Designing a minibinder against SycD

Our target is SycD, the type III secretion chaperone for YopD, from Pseudomonas.

The target sequence: MSGPKEALKEMSESGNEQVQGLYAHACRFQEQGRLEEAEKLFRFLCIYDFYNSHYWMGLAAVYQVSGRYRKAIELYAVAFAQDRDDYRPMFYTGECQLALGAHAKARDCFEYVLEQAAHGELPRRSRAYLEDLSAGAIQ

The starting binder, a 63-residue miniprotein: MSKKEKKLKKFIKKHAKEQLKIVKEREKQGGSGAVVLKMVRPFIEDFLEDLDDDDDDDDDDDD

Co-folded model of the target and the binder:
């Protein structure tokens, strides 16, 4: 896989048809732990189509894995504002708040997820986080 | 910097400026989605600032 400049170069020469390919490259960089390269592609994608919540989610996830939690929360907020039916940004915001030590805000996030859905991986994980917060297991 | 790299930077910069113009115009209209646009505007502005910090002025033909 070439670097992000080469991927963007392909898109600029091929027009808008290559946007799905660019997104796939960004996701692959992220899976490989190449976070700076993923960030560059996701930042452009977010500008290219700022109404696509998947791009904002992808960039936010890169920042979260990178430990840039406040920035990740900002981007999850953009994604949530665009798709209020998707509770995933709130779940990941909760994780970022935990990492920042903001336990009350994290609790609010996880409670919101449980208000939206009783079943699934993220509701289950939200419940586990709330139990840990109540037991004082998270510092 | 190669001609292809300069062309790519120009393309990215031009597009980001166009998107910023769209966001600003829609913010003035104040319709639904204004909250999203208020969040997106500083993101694009930061991107352009980062791009200018890395840029040679030779790529900017605006007066």

Every structure and binding effect here is a computed prediction, and none is an experimental finding.

Carrying M39->V, our first candidate is predicted to bind less well than the starting design, our incumbent. From the binder's second helix, M39 lies against the target's A77 and V78. Valine reaches only V78, and the binder's F43 also loses touch with target L75. The shorter side chain seems unable to span this patch.

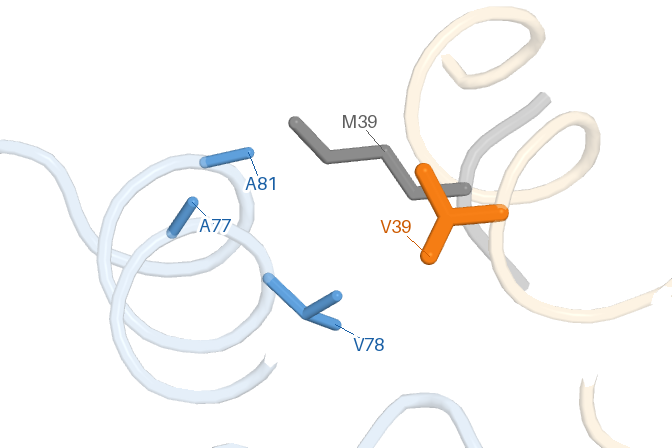
M39->V near target A77, V78 and A81, with the old side chain gray, the new one orange and the target's residues blue. Throughout, dashed lines are the polar contacts of just the one model drawn; the description keeps to bonds found in a majority of the models.

Of the incumbent and the Q19->M variant, the better predicted binder is the incumbent, by far. Q19, in the first helix, rests on target I47 and F50 and hydrogen-bonds to the backbone of I47 and Y48. Methionine keeps the packing but loses the hydrogen bonds, which suggests that they matter a good deal.

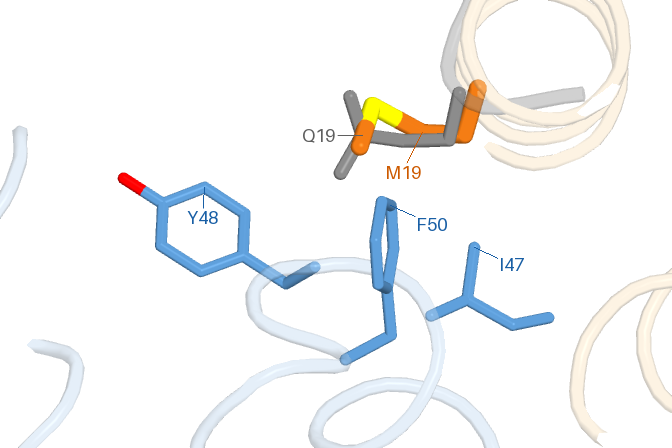
Q19->M beside target I47, Y48 and F50.

Back on the second helix, L37->S makes the binder a weaker partner in the prediction. Leucine covers part of the target's F50 ring, whereas small, polar serine gives that up and only grazes Y51. The binder's R26 now leans on target Y51, apparently too little compensation.

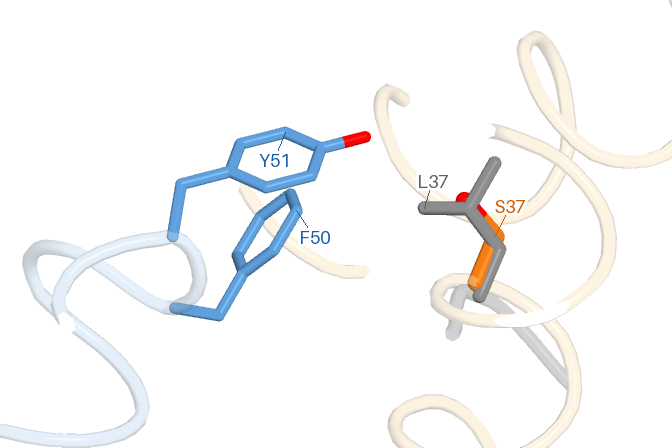
L37->S beside target F50 and Y51.

Variant Q19->E shows a large loss in computed affinity. Glutamate has nearly glutamine's shape, yet the backbone hydrogen bonds vanish and it hardly meets target I47 and F50. A likely reason is that its carboxylate has no hydrogen to offer a backbone carbonyl.

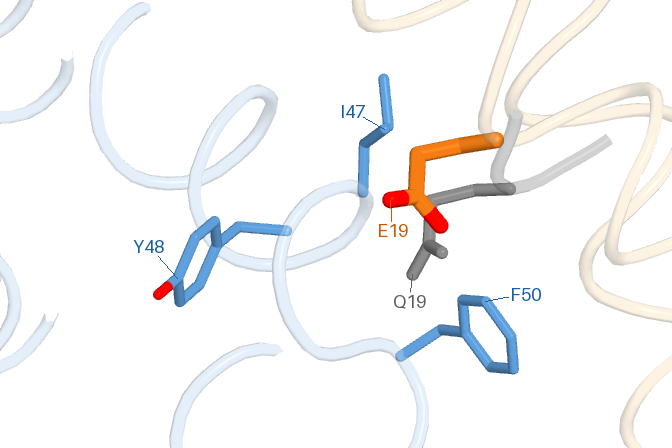
Q19->E with target I47, Y48 and F50.

The expectation for S2->T is that it leaves binding essentially unchanged. This position lies in a loop at the binder's N-terminus, where neither serine nor threonine keeps any lasting contact with the target.

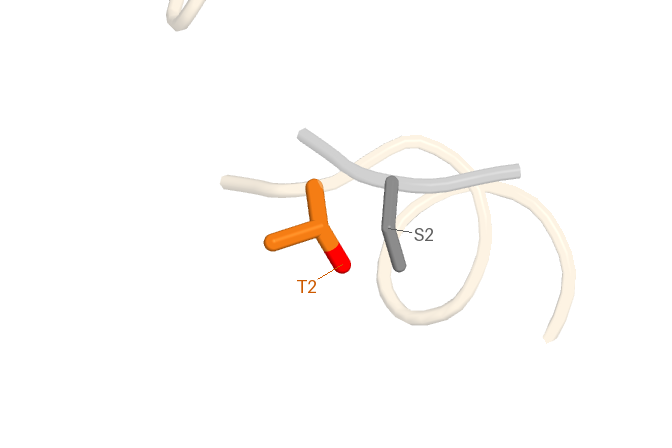
S2->T, with no target residue near enough to draw.

Introduced into the second helix, D46->Q is about neutral for predicted binding. Aspartate only brushes the target's R43, and glutamine does the same, so the negative charge seems to contribute little here.

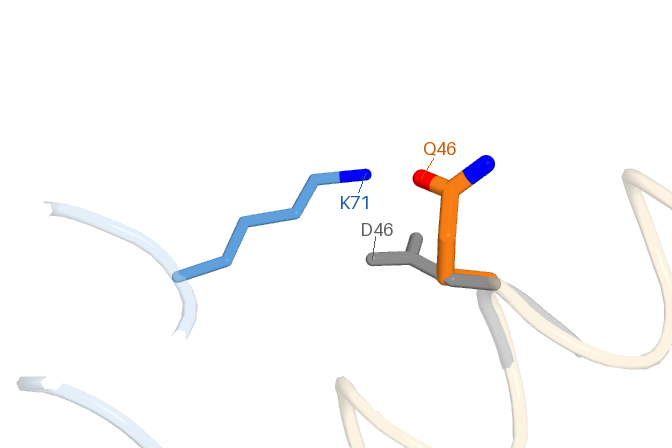
D46->Q, shown with target K71.

With Q19->R, the binder is modelled to bind about as well as the incumbent, which we keep. Arginine still sits against target I47 and F50 and retains the hydrogen bond to the Y48 backbone, though not the one to I47. Like glutamine, and unlike methionine or glutamate, it can donate a hydrogen bond, and that may be what this spot requires.

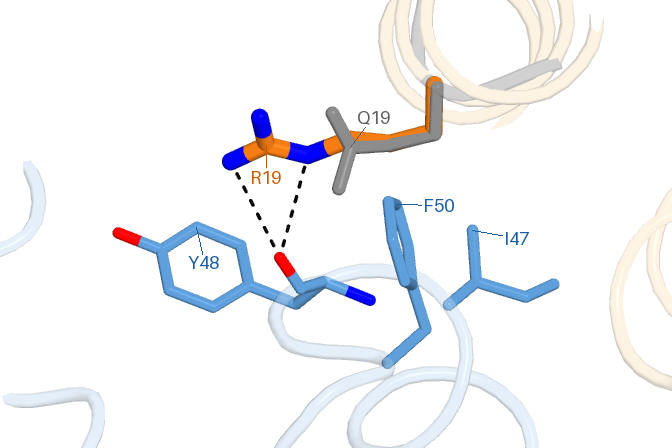
Q19->R beside target I47, Y48 and F50.

Between the incumbent and M39->I, the prediction prefers the incumbent. Like valine, isoleucine holds target V78 but misses A77, and this time the binder's V36 comes away from target Q82. Both replacements branch close to the backbone, so methionine's long, flexible reach is the plausible advantage.

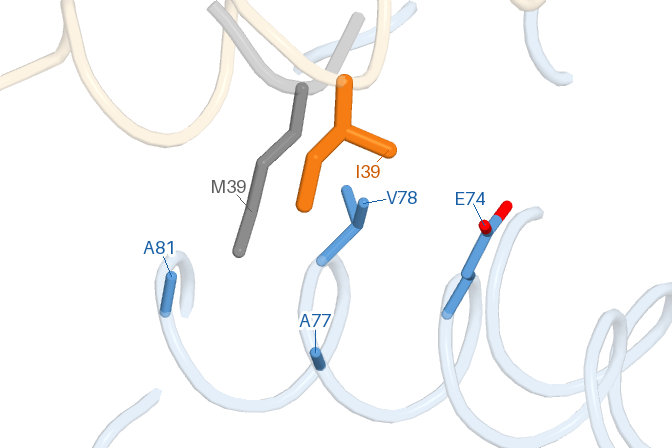
M39->I near target E74, A77, V78 and A81.

Next, F47->N makes the binder much weaker in the model. On the second helix, F47 lays its ring against target R43 and I47. Asparagine still touches I47 and forms a hydrogen bond to R43, while the binder's E5 gains a salt bridge with target K5. Those polar gains evidently cannot replace a broad aromatic surface.

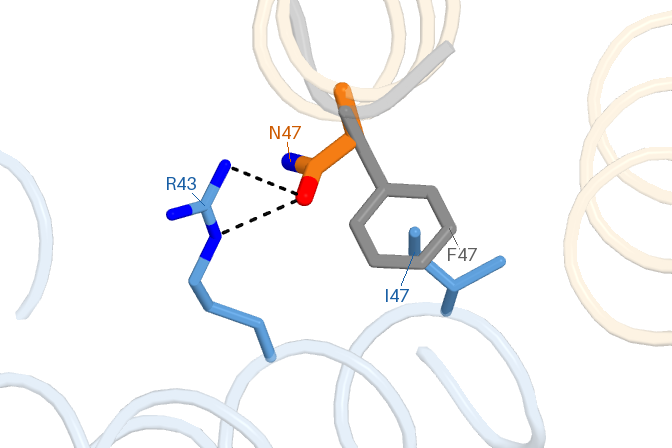
F47->N beside target R43 and I47.

For variant Q19->F, we see a steep fall in predicted affinity. The model cannot place this binder reliably, so we have no new contacts to read. Phenylalanine cannot make glutamine's hydrogen bonds to the target backbone, and its bulk may add to the trouble.

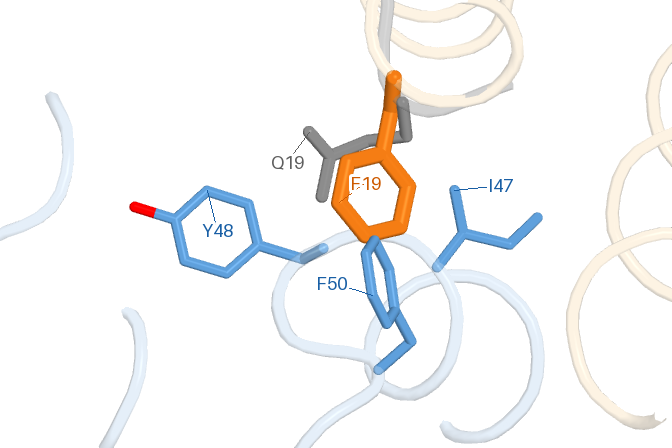
Q19->F laid onto the earlier design's pose, with target I47, Y48 and F50.

The forecast for V36->F is that it strengthens binding. From the second helix, valine touches target A81 and Q82. Phenylalanine keeps those and extends to F50, Y51 and V78, apparently filling a hydrophobic space between the target's loop and helix that valine leaves open. This candidate becomes the incumbent, and we carry F36 forward.

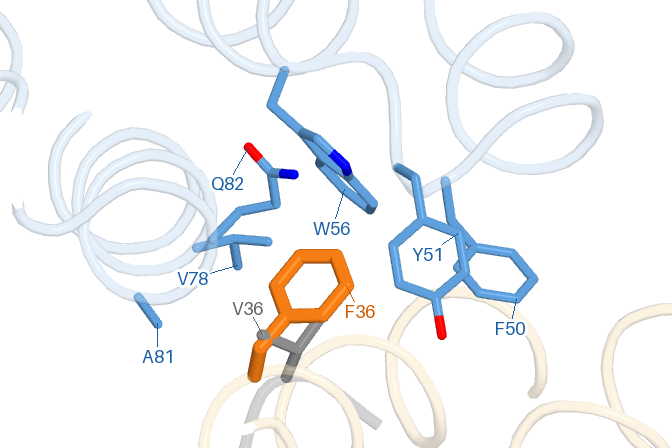
V36->F among target F50, Y51, W56, V78, A81 and Q82.

Made in this new incumbent, Q19->L is a major setback for predicted binding. Leucine loses the backbone hydrogen bonds and keeps only target F50, and the binder shifts. Its I12 now meets target Y48, and its H15 touches target I47 and hydrogen-bonds to that backbone. Meanwhile, its V23 and L37 leave target F50, and its R26 loses a hydrogen bond to target Y51. A donor at position 19 appears to help hold the whole arrangement in place.

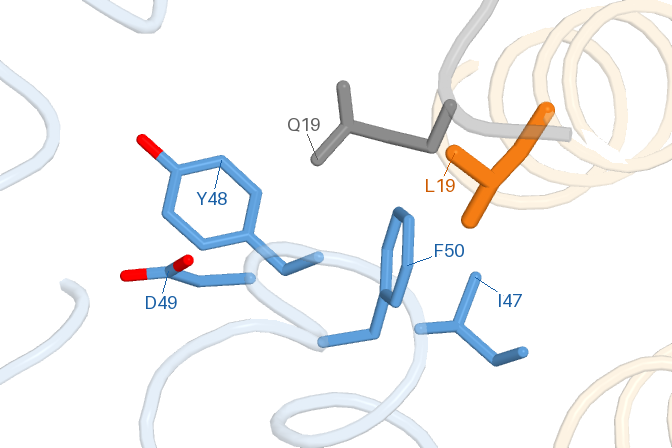
Q19->L with target I47, Y48, D49 and F50.

Bearing I44->K, the binder is severely impaired in computed binding. In the incumbent, I44 of the second helix nestles against target I47. With lysine, no dependable pose emerges, so we can only infer that a charge is unwelcome at this hydrophobic contact.

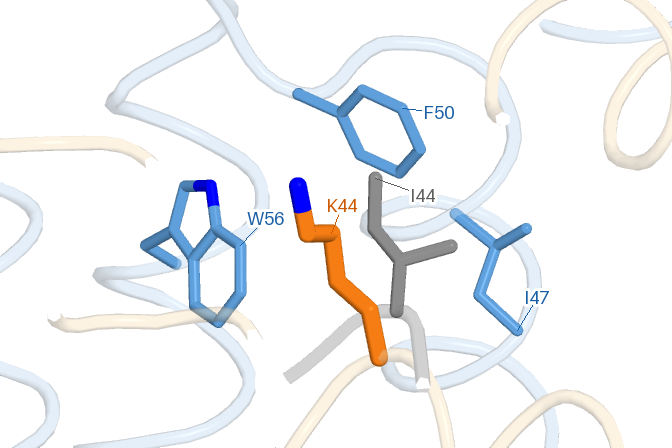
I44->K near target I47, F50 and W56.

Set the incumbent against F36->T, and the incumbent is the better predicted binder. Threonine retains only target Q82, giving up the ring's contacts with F50, Y51, V78 and A81, although the binder's L37 picks up Y51. As with valine, a small side chain seems to leave this space underfilled.

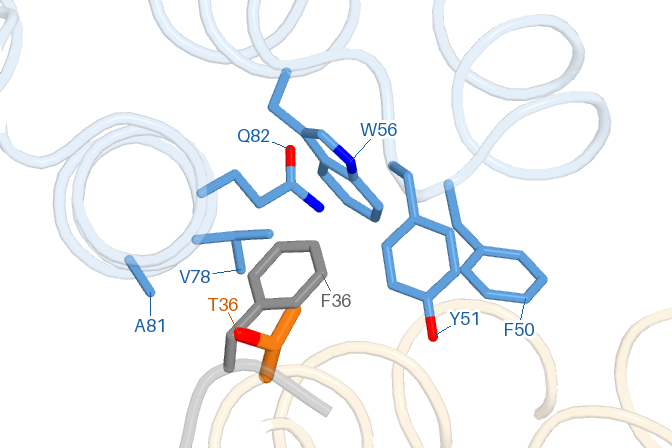
F36->T among target F50, Y51, W56, V78, A81 and Q82.

On the first helix, H15->Q makes the binder bind better in the prediction. Histidine rests on target Y48, while glutamine settles against F44, which the binder's I12 also touches. That exchange of partners does not by itself explain the gain. This candidate takes over as incumbent, carrying both Q15 and F36.

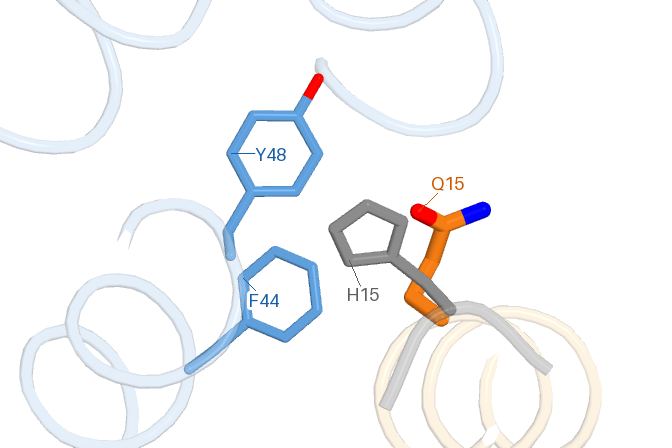
H15->Q beside target F44 and Y48.

Variant V23->W registers a heavy loss in predicted affinity. V23, in the first helix, sits against target F50, and with tryptophan the model finds no convincing placement for the binder. The large ring may simply have no room where valine fits.

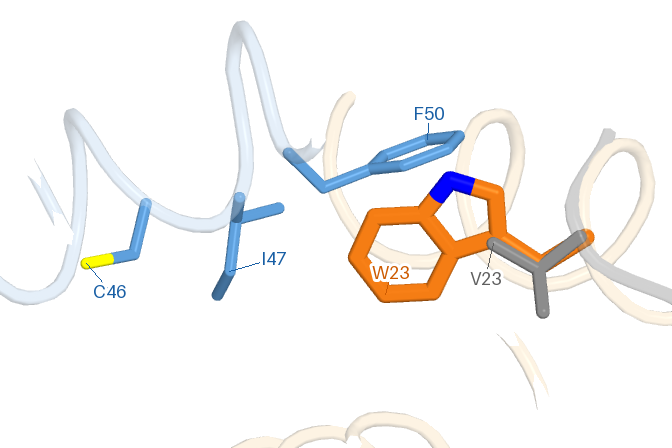
V23->W laid onto the earlier design's pose, with target C46, I47 and F50.

So our best design overall is H15->Q + V36->F. It is predicted to bind better than the start, and its interface is modelled with confidence.

Its sequence: MSKKEKKLKKFIKKQAKEQLKIVKEREKQGGSGAVFLKMVRPFIEDFLEDLDDDDDDDDDDDD

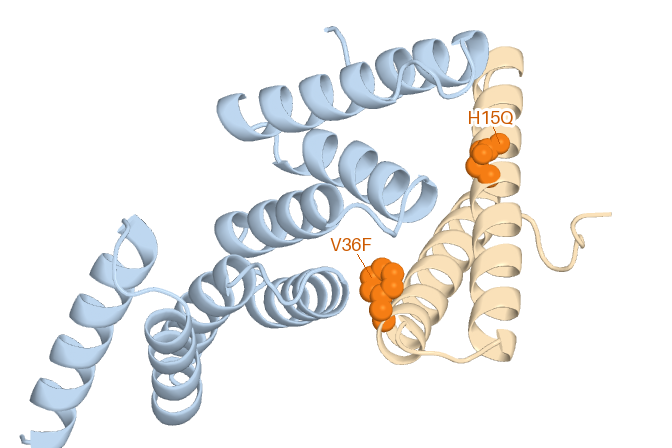
The whole final complex, with the target pale blue, the binder pale orange and the side chains that differ from the start as orange spheres.

What, then, does SycD want? The predictions favor a largely hydrophobic face around the target's I47 and F50, extending to V78. On the binder's second helix, that means a large aromatic at 36, methionine's reach at 39, nonpolar side chains at 37 and 44, and a ring at 47. The binder's V40 and F43 meet target W56, F43 also reaches L59 and L75, and D50 pairs with target R43, though these binder positions go untested.

On the first helix, the predictions favor a hydrogen-bond donor at 19, glutamine or arginine, facing the target backbone around Y48. They also prefer glutamine to histidine at 15 and compact valine to tryptophan at 23. Positions 2 and 46 tolerate the mild changes tried. What they advise against is an acidic or purely hydrophobic residue at 19, great bulk at 23, valine or isoleucine at 39, a positive charge at 44, and small polar side chains at 36, 37 or 47.